# An antibody Fv against a DUF721 protein

The target was a DUF721 domain-containing protein, possibly just one domain of it, from an unclassified Candidatus Gracilibacteria bacterium.

Target sequence: MRICYFILKSMKLHLSEQKKILFIKTSVWNSIKNIFQVKKDLDISKYLISIKILENKVIIRTNKPIFNSEAILLEDEIKGEINQKLKKAEIDFEFELIYK

Starting antibody: VH: QVQLPESGPRLVKPSETLSLTCSVSGESISSSDYYWTWIRQHPGKGLEWIGNIDYSGSANYSPSLKTRLTISIDTSKNQFYLRLNSATAADTAVYYCARRPNLLNPGFDFGPNMDVWGQGTTVTVSS VL: DIVMTQSPLSLPVTPGEPASISCRSSQSLADEFGLQFLDWYLQKPGQSPQLLIYLASNRLSGVPDRFSGSGSGTYFTLKISRVEAEDVGVYYCMQNLQPPYTFGQGTKVEIK

Computed backbone of the complex, before any changes:
Amino acid sequence: MRICYFILKSMKLHLSEQKKILFIKTSVWNSIKNIFQVKKDLDISKYLISIKILENKVIIRTNKPIFNSEAILLEDEIKGEINQKLKKAEIDFEFELIYK
Amino acid sequence: QVQLPESGPRLVKPSETLSLTCSVSGESISSSDYYWTWIRQHPGKGLEWIGNIDYSGSANYSPSLKTRLTISIDTSKNQFYLRLNSATAADTAVYYCARRPNLLNPGFDFGPNMDVWGQGTTVTVSS
Amino acid sequence: DIVMTQSPLSLPVTPGEPASISCRSSQSLADEFGLQFLDWYLQKPGQSPQLLIYLASNRLSGVPDRFSGSGSGTYFTLKISRVEAEDVGVYYCMQNLQPPYTFGQGTKVEIK
Repeated sequence: MRICYFILKSMKLHLSEQKKILFIKTSVWNSIKNIFQVKKDLDISKYLISIKILENKVIIRTNKPIFNSEAILLEDEIKGEINQKLKKAEIDFEFELIYK
Repeated sequence: QVQLPESGPRLVKPSETLSLTCSVSGESISSSDYYWTWIRQHPGKGLEWIGNIDYSGSANYSPSLKTRLTISIDTSKNQFYLRLNSATAADTAVYYCARRPNLLNPGFDFGPNMDVWGQGTTVTVSS
Repeated sequence: DIVMTQSPLSLPVTPGEPASISCRSSQSLADEFGLQFLDWYLQKPGQSPQLLIYLASNRLSGVPDRFSGSGSGTYFTLKISRVEAEDVGVYYCMQNLQPPYTFGQGTKVEIK
């Protein structure tokens, strides 16, 4: 059994996981931006500080905390759009949105 | 605020070595979140990627320059460098350093400052 | 090397009118999840290039919503819905899929 083969295969799986995380972060932020644009006629692009994924939690930090309460009110629409994108990409990811 | 001023000689004689320094201020160059990048722009022309280097010293080079090109990094000085040997008039350009995102780093965060460029420095290769 | 080809190379515009710039790559810029590794830059006169759009369609924070990016695979479009005087400069697409990273030739947008 070749050690180099297992190492290379493991590296490919790690890269695929990195690309999946990038896709999830992008899908989350684009869904939030779109829902606010559609529902509130508001471009929120400048408020994002970070998106982090920790196990089943997607943690969103903004520089406008009052905006977080609006996102909670829109959570069903936001999660619906995220899940549509994840399903299209065949990603099985259960998650909770956390606004900070 | 992150800034990336370029410095080095503005006039280089043909056959000599073109050497530039990018001094990073406002953050540590030791971050795995970024690629430390050189790009140039010839007079009246478009942008050309020269190469990059990560914090560990792993570099990638444009094939057209690779035989003459060295990019290096010194994390203790918070600087990275461009060295282009055997300069010719064709190397006359504005040289930019840039901090470009490693989007595949799982710790990377999107933001308005994910892609930051220096102001550029003009290098002329002439007798 | 991935070759990036922009069209048009020169784009005179009237303020208030739409503008469209296309970019073709010599090979697909997609990954297995459908992310498109194509960025758009604007270089205003006398300035350093600035990122406008990353991953084909994502506006960087602070970029006006009159800018939109679209496309997939080998064909991408940047649109400006209503050109303003401050939008003049040279627009570049760039592939961010693999080194050597490569730019299009640029599209000079200017007021006619």

The site combined a helical face, running from Leu15 to Asn30 and rich in lysines and hydrophobic residues, with a neighboring strand from Ile49 to Lys52. Antibody residues are marked VH or VL and numbered sequentially along each chain; unmarked residues belong to the target. Every structure and binding outcome here was computed, not measured.

## The helical face and its surroundings

The first variant was VL Phe33Gln + VL Ser61Gln. The phenylalanine had rested against Lys19, Lys20, Phe23 and Ile91, while the serine had hydrogen-bonded to the backbone of Ser45 and Lys46. Frankly, the prediction looked like a large step backward, and the antibody could not be placed reliably. Glutamine was probably a poor substitute for a ring on that greasy patch, though the two swaps were not separated.

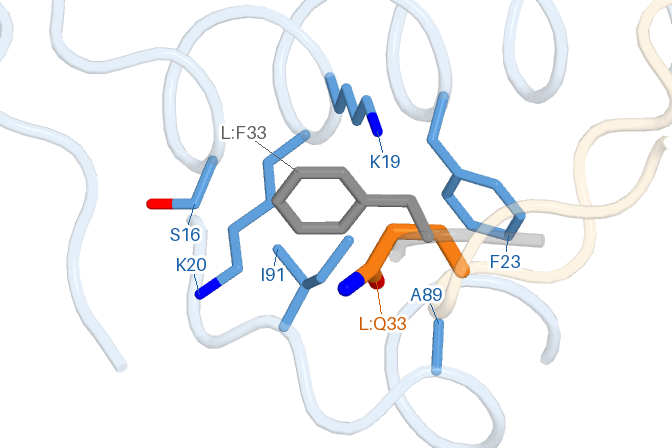
VL Phe33Gln near Lys19, Lys20, Phe23 and Ile91, with the old side chain gray, the new one orange and target residues blue. Throughout, dashed lines are the polar contacts of just the one model drawn; a bond that most other predictions lack is treated as absent in the text.

VH Pro106Gly + VL Leu35Pro replaced a proline whose backbone hydrogen-bonded to Lys25 and a leucine that touched Leu22 and Phe23. According to the prediction, this variant bound far worse than the starting design. No trustworthy binding mode emerged. Glycine loosens a backbone and proline constrains it, so either loop may have lost its shape.

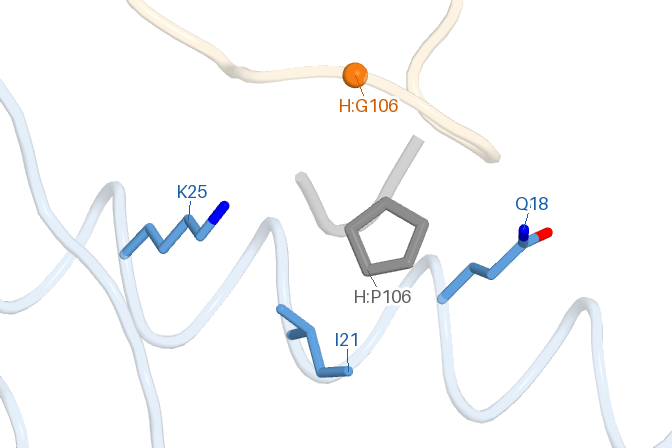
VH Pro106Gly, laid onto the earlier pose, beside Gln18, Ile21 and Lys25.

In VH Tyr35Leu + VH Leu103Pro, the tyrosine had made no lasting target contact, and the leucine had leaned on Leu22. Predicted affinity was far lower, and the position of the antibody became uncertain. Proline may have bent CDR-H3 away from Leu22, or the tyrosine may have been supporting the loops.

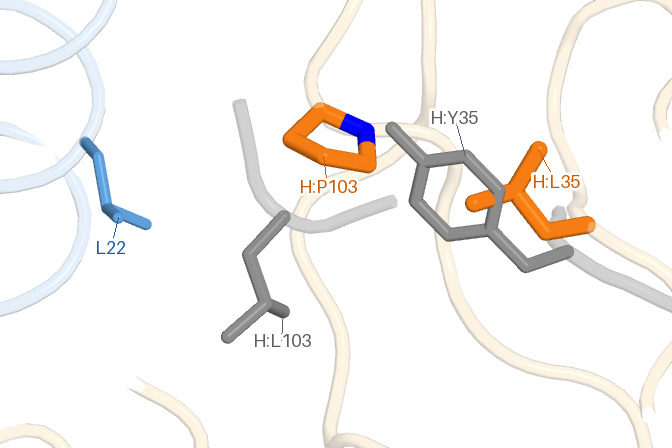
VH Tyr35Leu + VH Leu103Pro, laid onto the earlier pose, with Leu22.

VL Asp31Gly removed a side chain lying against Lys19. The swap compromised predicted affinity. Glycine kept no consistent contact, and the neighboring VL Glu32 lost its salt bridge to Lys19. The aspartate had perhaps helped hold this acidic stretch of CDR-L1 toward the lysine.

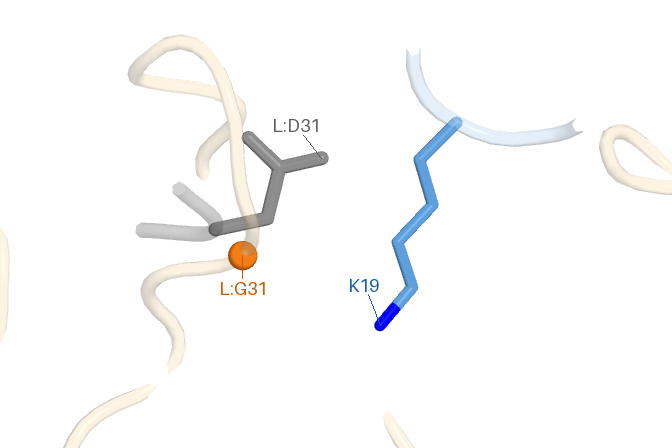
VL Asp31Gly next to Lys19.

VL Ser61Trp returned to the serine that bonded to the Ser45 and Lys46 backbone. Modelled binding was about the same, so the starting design stayed. Tryptophan hydrogen-bonded to the Lys46 backbone and lay against that residue. This edge of the site apparently had room for bulk but little reward for it.

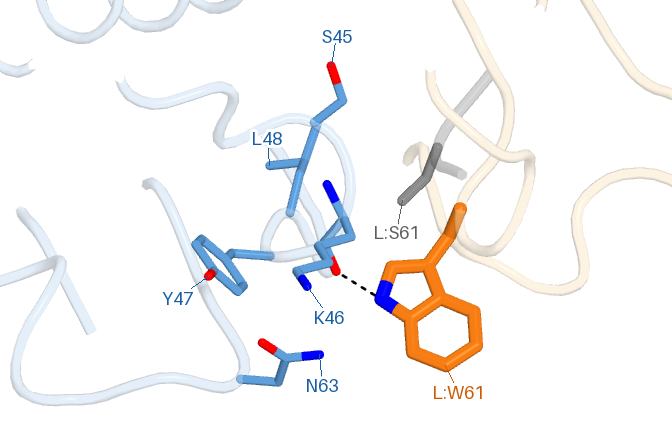
VL Ser61Trp near Ser45, Lys46, Tyr47, Leu48 and Asn63.

## CDR-H3 along the strand

VH Asp109Gly took away an aspartate that touched Ser50. The computed effect on binding was negligible, and the swap was not kept. Glycine only grazed Ser50, Ile51 and Lys52, suggesting that the aspartate had been contributing little.

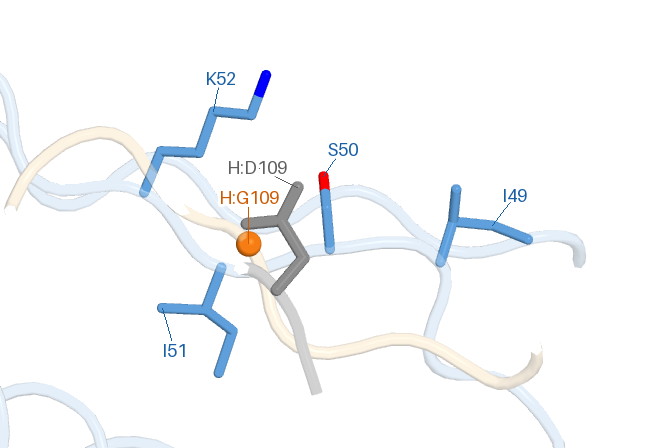
VH Asp109Gly beside Ile49, Ser50, Ile51 and Lys52.

VH Pro112Lys changed a residue with no persistent target contact. In the model this looked like an improvement, and it became the best design so far. The lysine merely brushed Ile49, too little to explain the gain. Removing proline may have let the loop settle more comfortably.

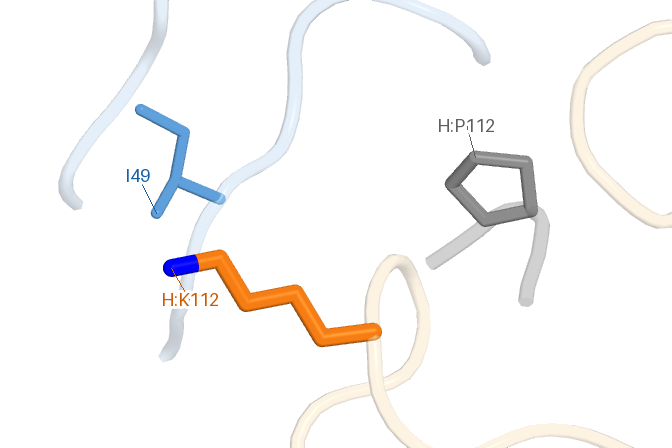
VH Pro112Lys near Ile49, with the old binder laid onto the new pose.

On that background, VH Asp109Glu lengthened the acid beside Ser50 by one methylene. The variant was predicted to bind better than the best design so far and replaced it. Glutamate lay against Lys52 and formed a salt bridge with Arg61. In addition, VH Phe110 gained a backbone-to-backbone hydrogen bond with Ile51, VH Asn105 a backbone hydrogen bond to Lys25, and VH Pro106 a contact with Gln18. The extra reach toward basic residues seemed to seat the whole loop better.

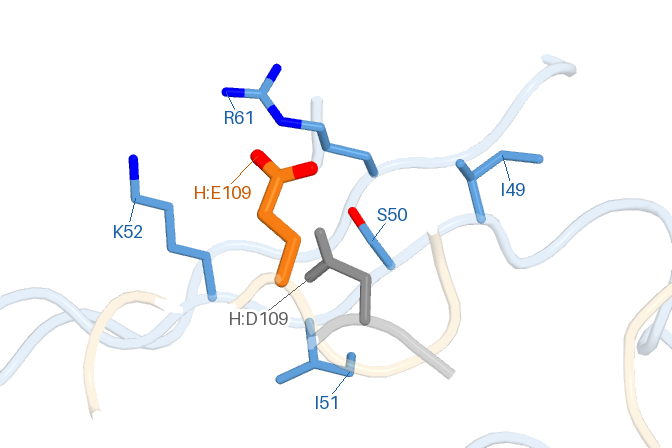
VH Asp109Glu with the Ile49 to Lys52 strand and Arg61.

VH Phe110Glu replaced a ring that now nestled among Leu22, Lys25, Thr26 and Trp29 while its backbone paired with Ile51. Affinity came out far lower in the prediction. Glutamate only skimmed Lys25 and the strand. VH Asn105 lost its bond to Lys25, and VH Pro106 lost Gln18 and Ile21, although small contacts appeared elsewhere. The ring had probably anchored the loop in a largely hydrophobic hollow where a carboxylate would be costly to bury.

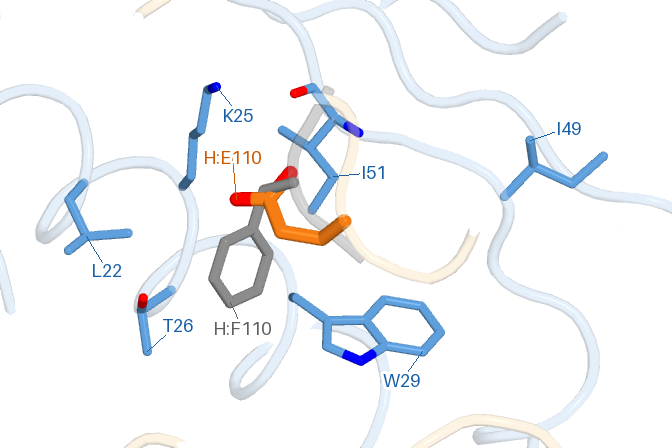
VH Phe110Glu among Leu22, Lys25, Thr26, Trp29, Ile49 and Ile51.

## Around Lys25 and the rim of the site

VH Phe108Arg + VL Ser57Asp changed a residue whose backbone hydrogen-bonded to Lys25 and another with no regular target contact. The pair boosted predicted affinity, and both swaps were carried forward. Arginine kept the backbone bond, and the aspartate stayed clear of the target. VH Glu109 gained contact with Ser50, and VL Arg59 no longer sat near the like-charged Lys33. Less repulsion may have helped, but neither swap could be credited alone.

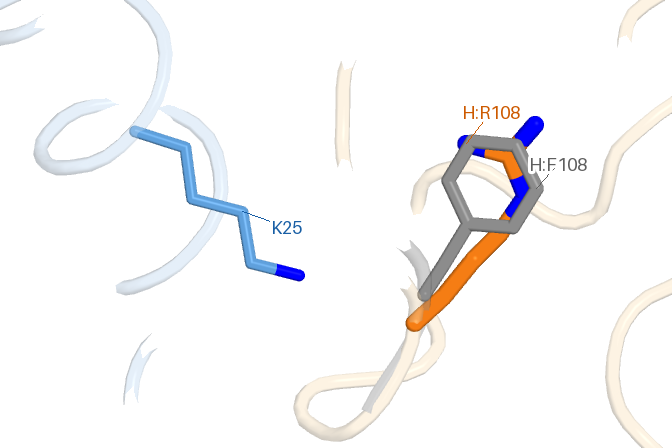
VH Phe108Arg beside Lys25.

VH Asn105Ser + VH Arg108Tyr altered two residues that made backbone hydrogen bonds to Lys25. Binding was predicted to be weaker than in the best design so far. Tyrosine kept its bond, but serine hardly reached Lys25. VH Glu109 lost its close fit against Ser50, and VL Arg59 lost a salt bridge to Asp43. Since the bond at VH position 108 survived with three different side chains, the asparagine was a plausible, though unproven, source of the loss.

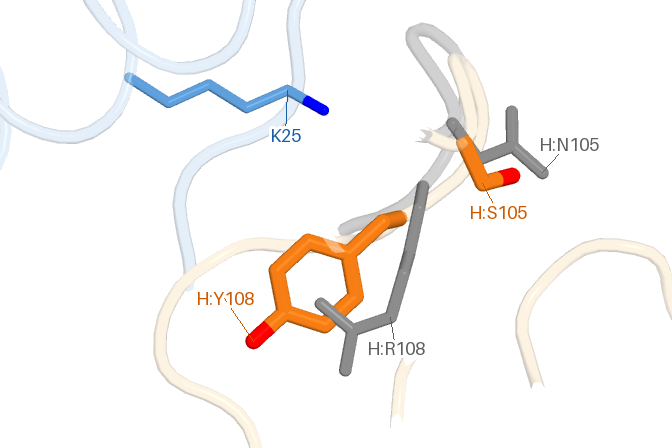
VH Asn105Ser + VH Arg108Tyr around Lys25.

In VH Glu109Asp + VL Gln98Lys, the glutamate had hydrogen-bonded to Ser50 and touched both Ser50 and Lys52, whereas the glutamine had no stable contact. The computed effect was unfavorable. Aspartate still touched both residues but lost the hydrogen bond, and the lysine stayed off the target. This fitted the earlier hint that the longer acid suited the strand.

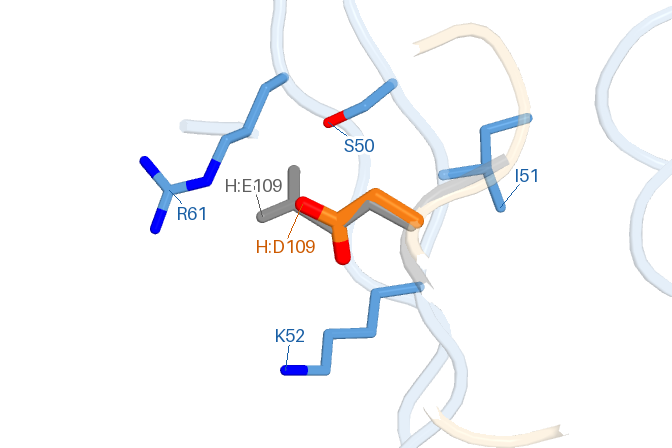
VH Glu109Asp with Ser50, Ile51, Lys52 and Arg61.

VH Met114Glu introduced a charge at a CDR-H3 position that did not engage the target. The prediction looked like a wash, and methionine was retained. Glutamate made no steady contact either, and VH Lys112 lost a contact with Ser50. The charge was presumably too remote to matter.

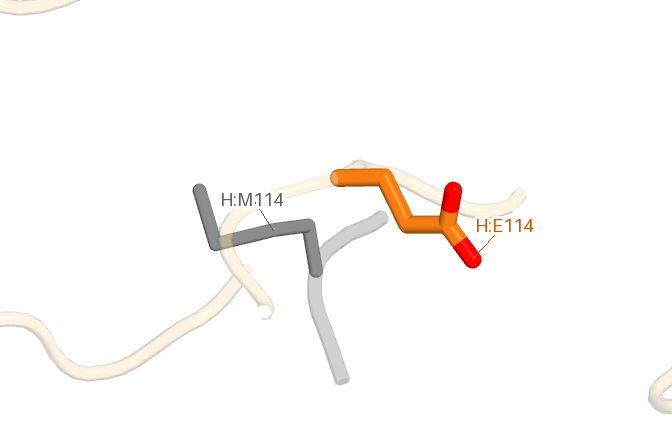
VH Met114Glu, with no target residue close enough to draw.

VH Gly107Val + VL Asp57Phe added bulk to a glycine that grazed Lys25 and Lys52 and to an aspartate lacking direct contact. By the prediction, this variant bound worse than the best design so far. Valine lightly touched Ile49 and Ser50, and phenylalanine found no partner. These contacts did not explain the drop; the loop may have needed glycine's flexibility, or the lost negative charge may have mattered.

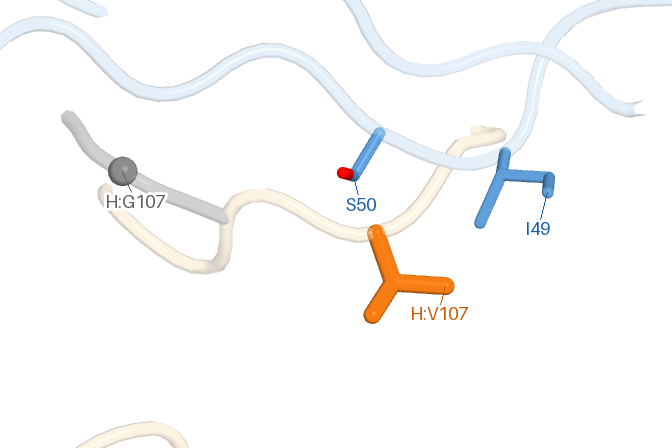
VH Gly107Val near Ile49 and Ser50, with the old binder laid onto the new pose.

## The CDR-H3 leucines and CDR-L3

VH Leu103Arg replaced the leucine resting on Leu22. Modelled affinity was far lower, with no dependable placement of the antibody. Arginine likely fitted poorly against a hydrophobic residue flanked by lysines. Together with the earlier proline variant, this suggested that the position needed leucine's nonpolar contact.

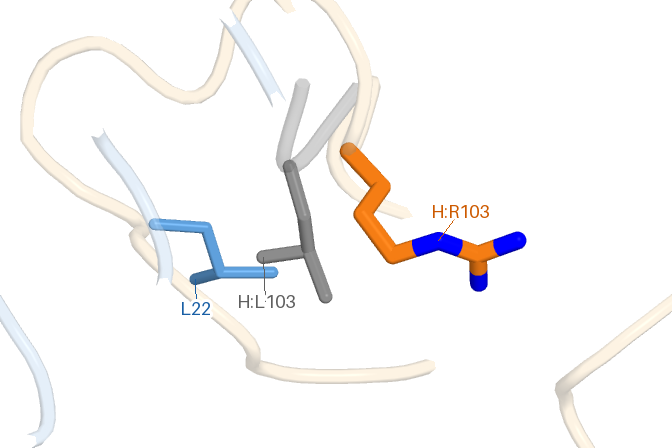
VH Leu103Arg next to Leu22.

VL Gln98Lys was then tried alone, at the CDR-L3 position that had no stable target contact. It left predicted affinity about unchanged and was not adopted. The lysine again made no contact. This pointed to VH Glu109Asp as the cause of the loss when the two were combined.

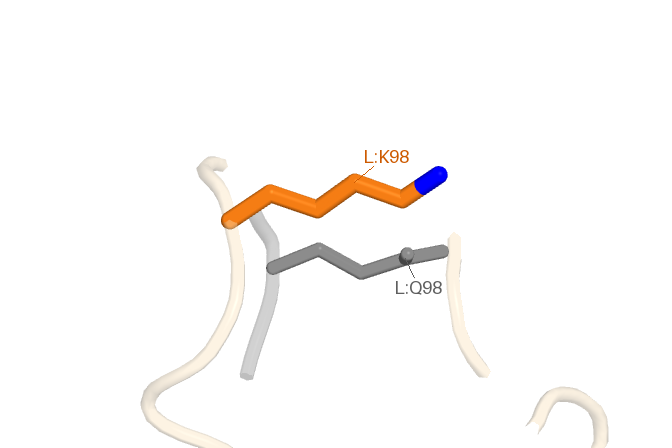
VL Gln98Lys, with no target residue within drawing range.

VH Leu104Ile moved the branch point of a side chain that lay across Gln18, Lys19 and Leu22. Expected binding was weaker. Isoleucine touched Gln18 and Ile21 and made a backbone hydrogen bond to Lys25, but it gave up Lys19 and Leu22, and VL Glu32 lost its salt bridge to Lys19. Branching nearer the backbone probably shifted the loop on the helix, so hydrophobicity alone seemed insufficient.

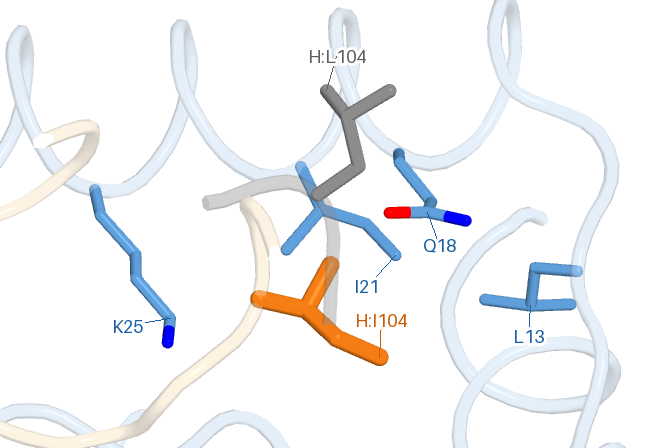
VH Leu104Ile near Leu13, Gln18, Ile21 and Lys25, with the old binder laid onto the new pose.

## The whole interface

The overall best design carried VH Phe108Arg + VH Asp109Glu + VH Pro112Lys + VL Ser57Asp. It was predicted to bind far better than the start, with a confidently modelled interface.

Final antibody: VH: QVQLPESGPRLVKPSETLSLTCSVSGESISSSDYYWTWIRQHPGKGLEWIGNIDYSGSANYSPSLKTRLTISIDTSKNQFYLRLNSATAADTAVYYCARRPNLLNPGREFGKNMDVWGQGTTVTVSS VL: DIVMTQSPLSLPVTPGEPASISCRSSQSLADEFGLQFLDWYLQKPGQSPQLLIYLADNRLSGVPDRFSGSGSGTYFTLKISRVEAEDVGVYYCMQNLQPPYTFGQGTKVEIK

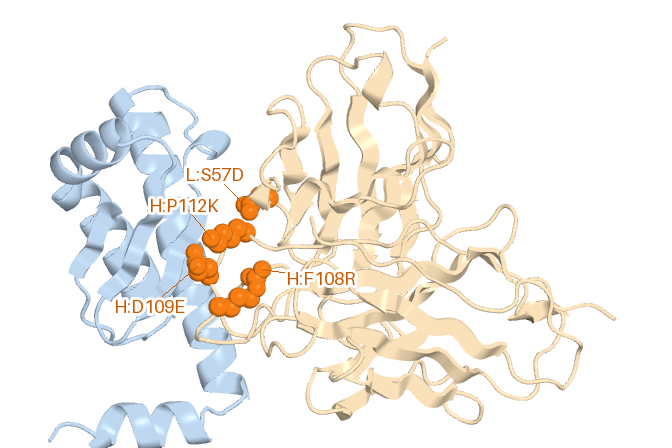
The final complex, with the target pale blue, the antibody pale orange and the changed side chains as orange spheres.

The predictions favored a hydrophobic center around Leu22 and Phe23: leucines at VH 103 and 104 and phenylalanine at VH 110, which also reached Trp29. VL Phe33, VL Leu35 and VL Phe37 completed that cover, although the first two were changed only in pairs and the third never.

Around this center, they favored acidic VL Asp31 and VL Glu32 facing Lys19, CDR-H3 backbone hydrogen bonds to Lys25 and Ile51, and glutamate at VH 109. That glutamate ended up against Ser50 and Lys52, without its earlier Arg61 salt bridge. The best design also had lysine instead of proline at VH 112, and arginine at VH 108 together with aspartate at VL 57. VL 61, VL 98 and VH 114 tolerated the single swaps tried but gained nothing.

The predictions argued against charges at VH 103 or 110, isoleucine at VH 104, a shorter acid at VH 109 and glycine at VL 31. Less certainly, they also discouraged new prolines at the hydrophobic contacts and changes to the turn from VH Asn105 to VH Gly107.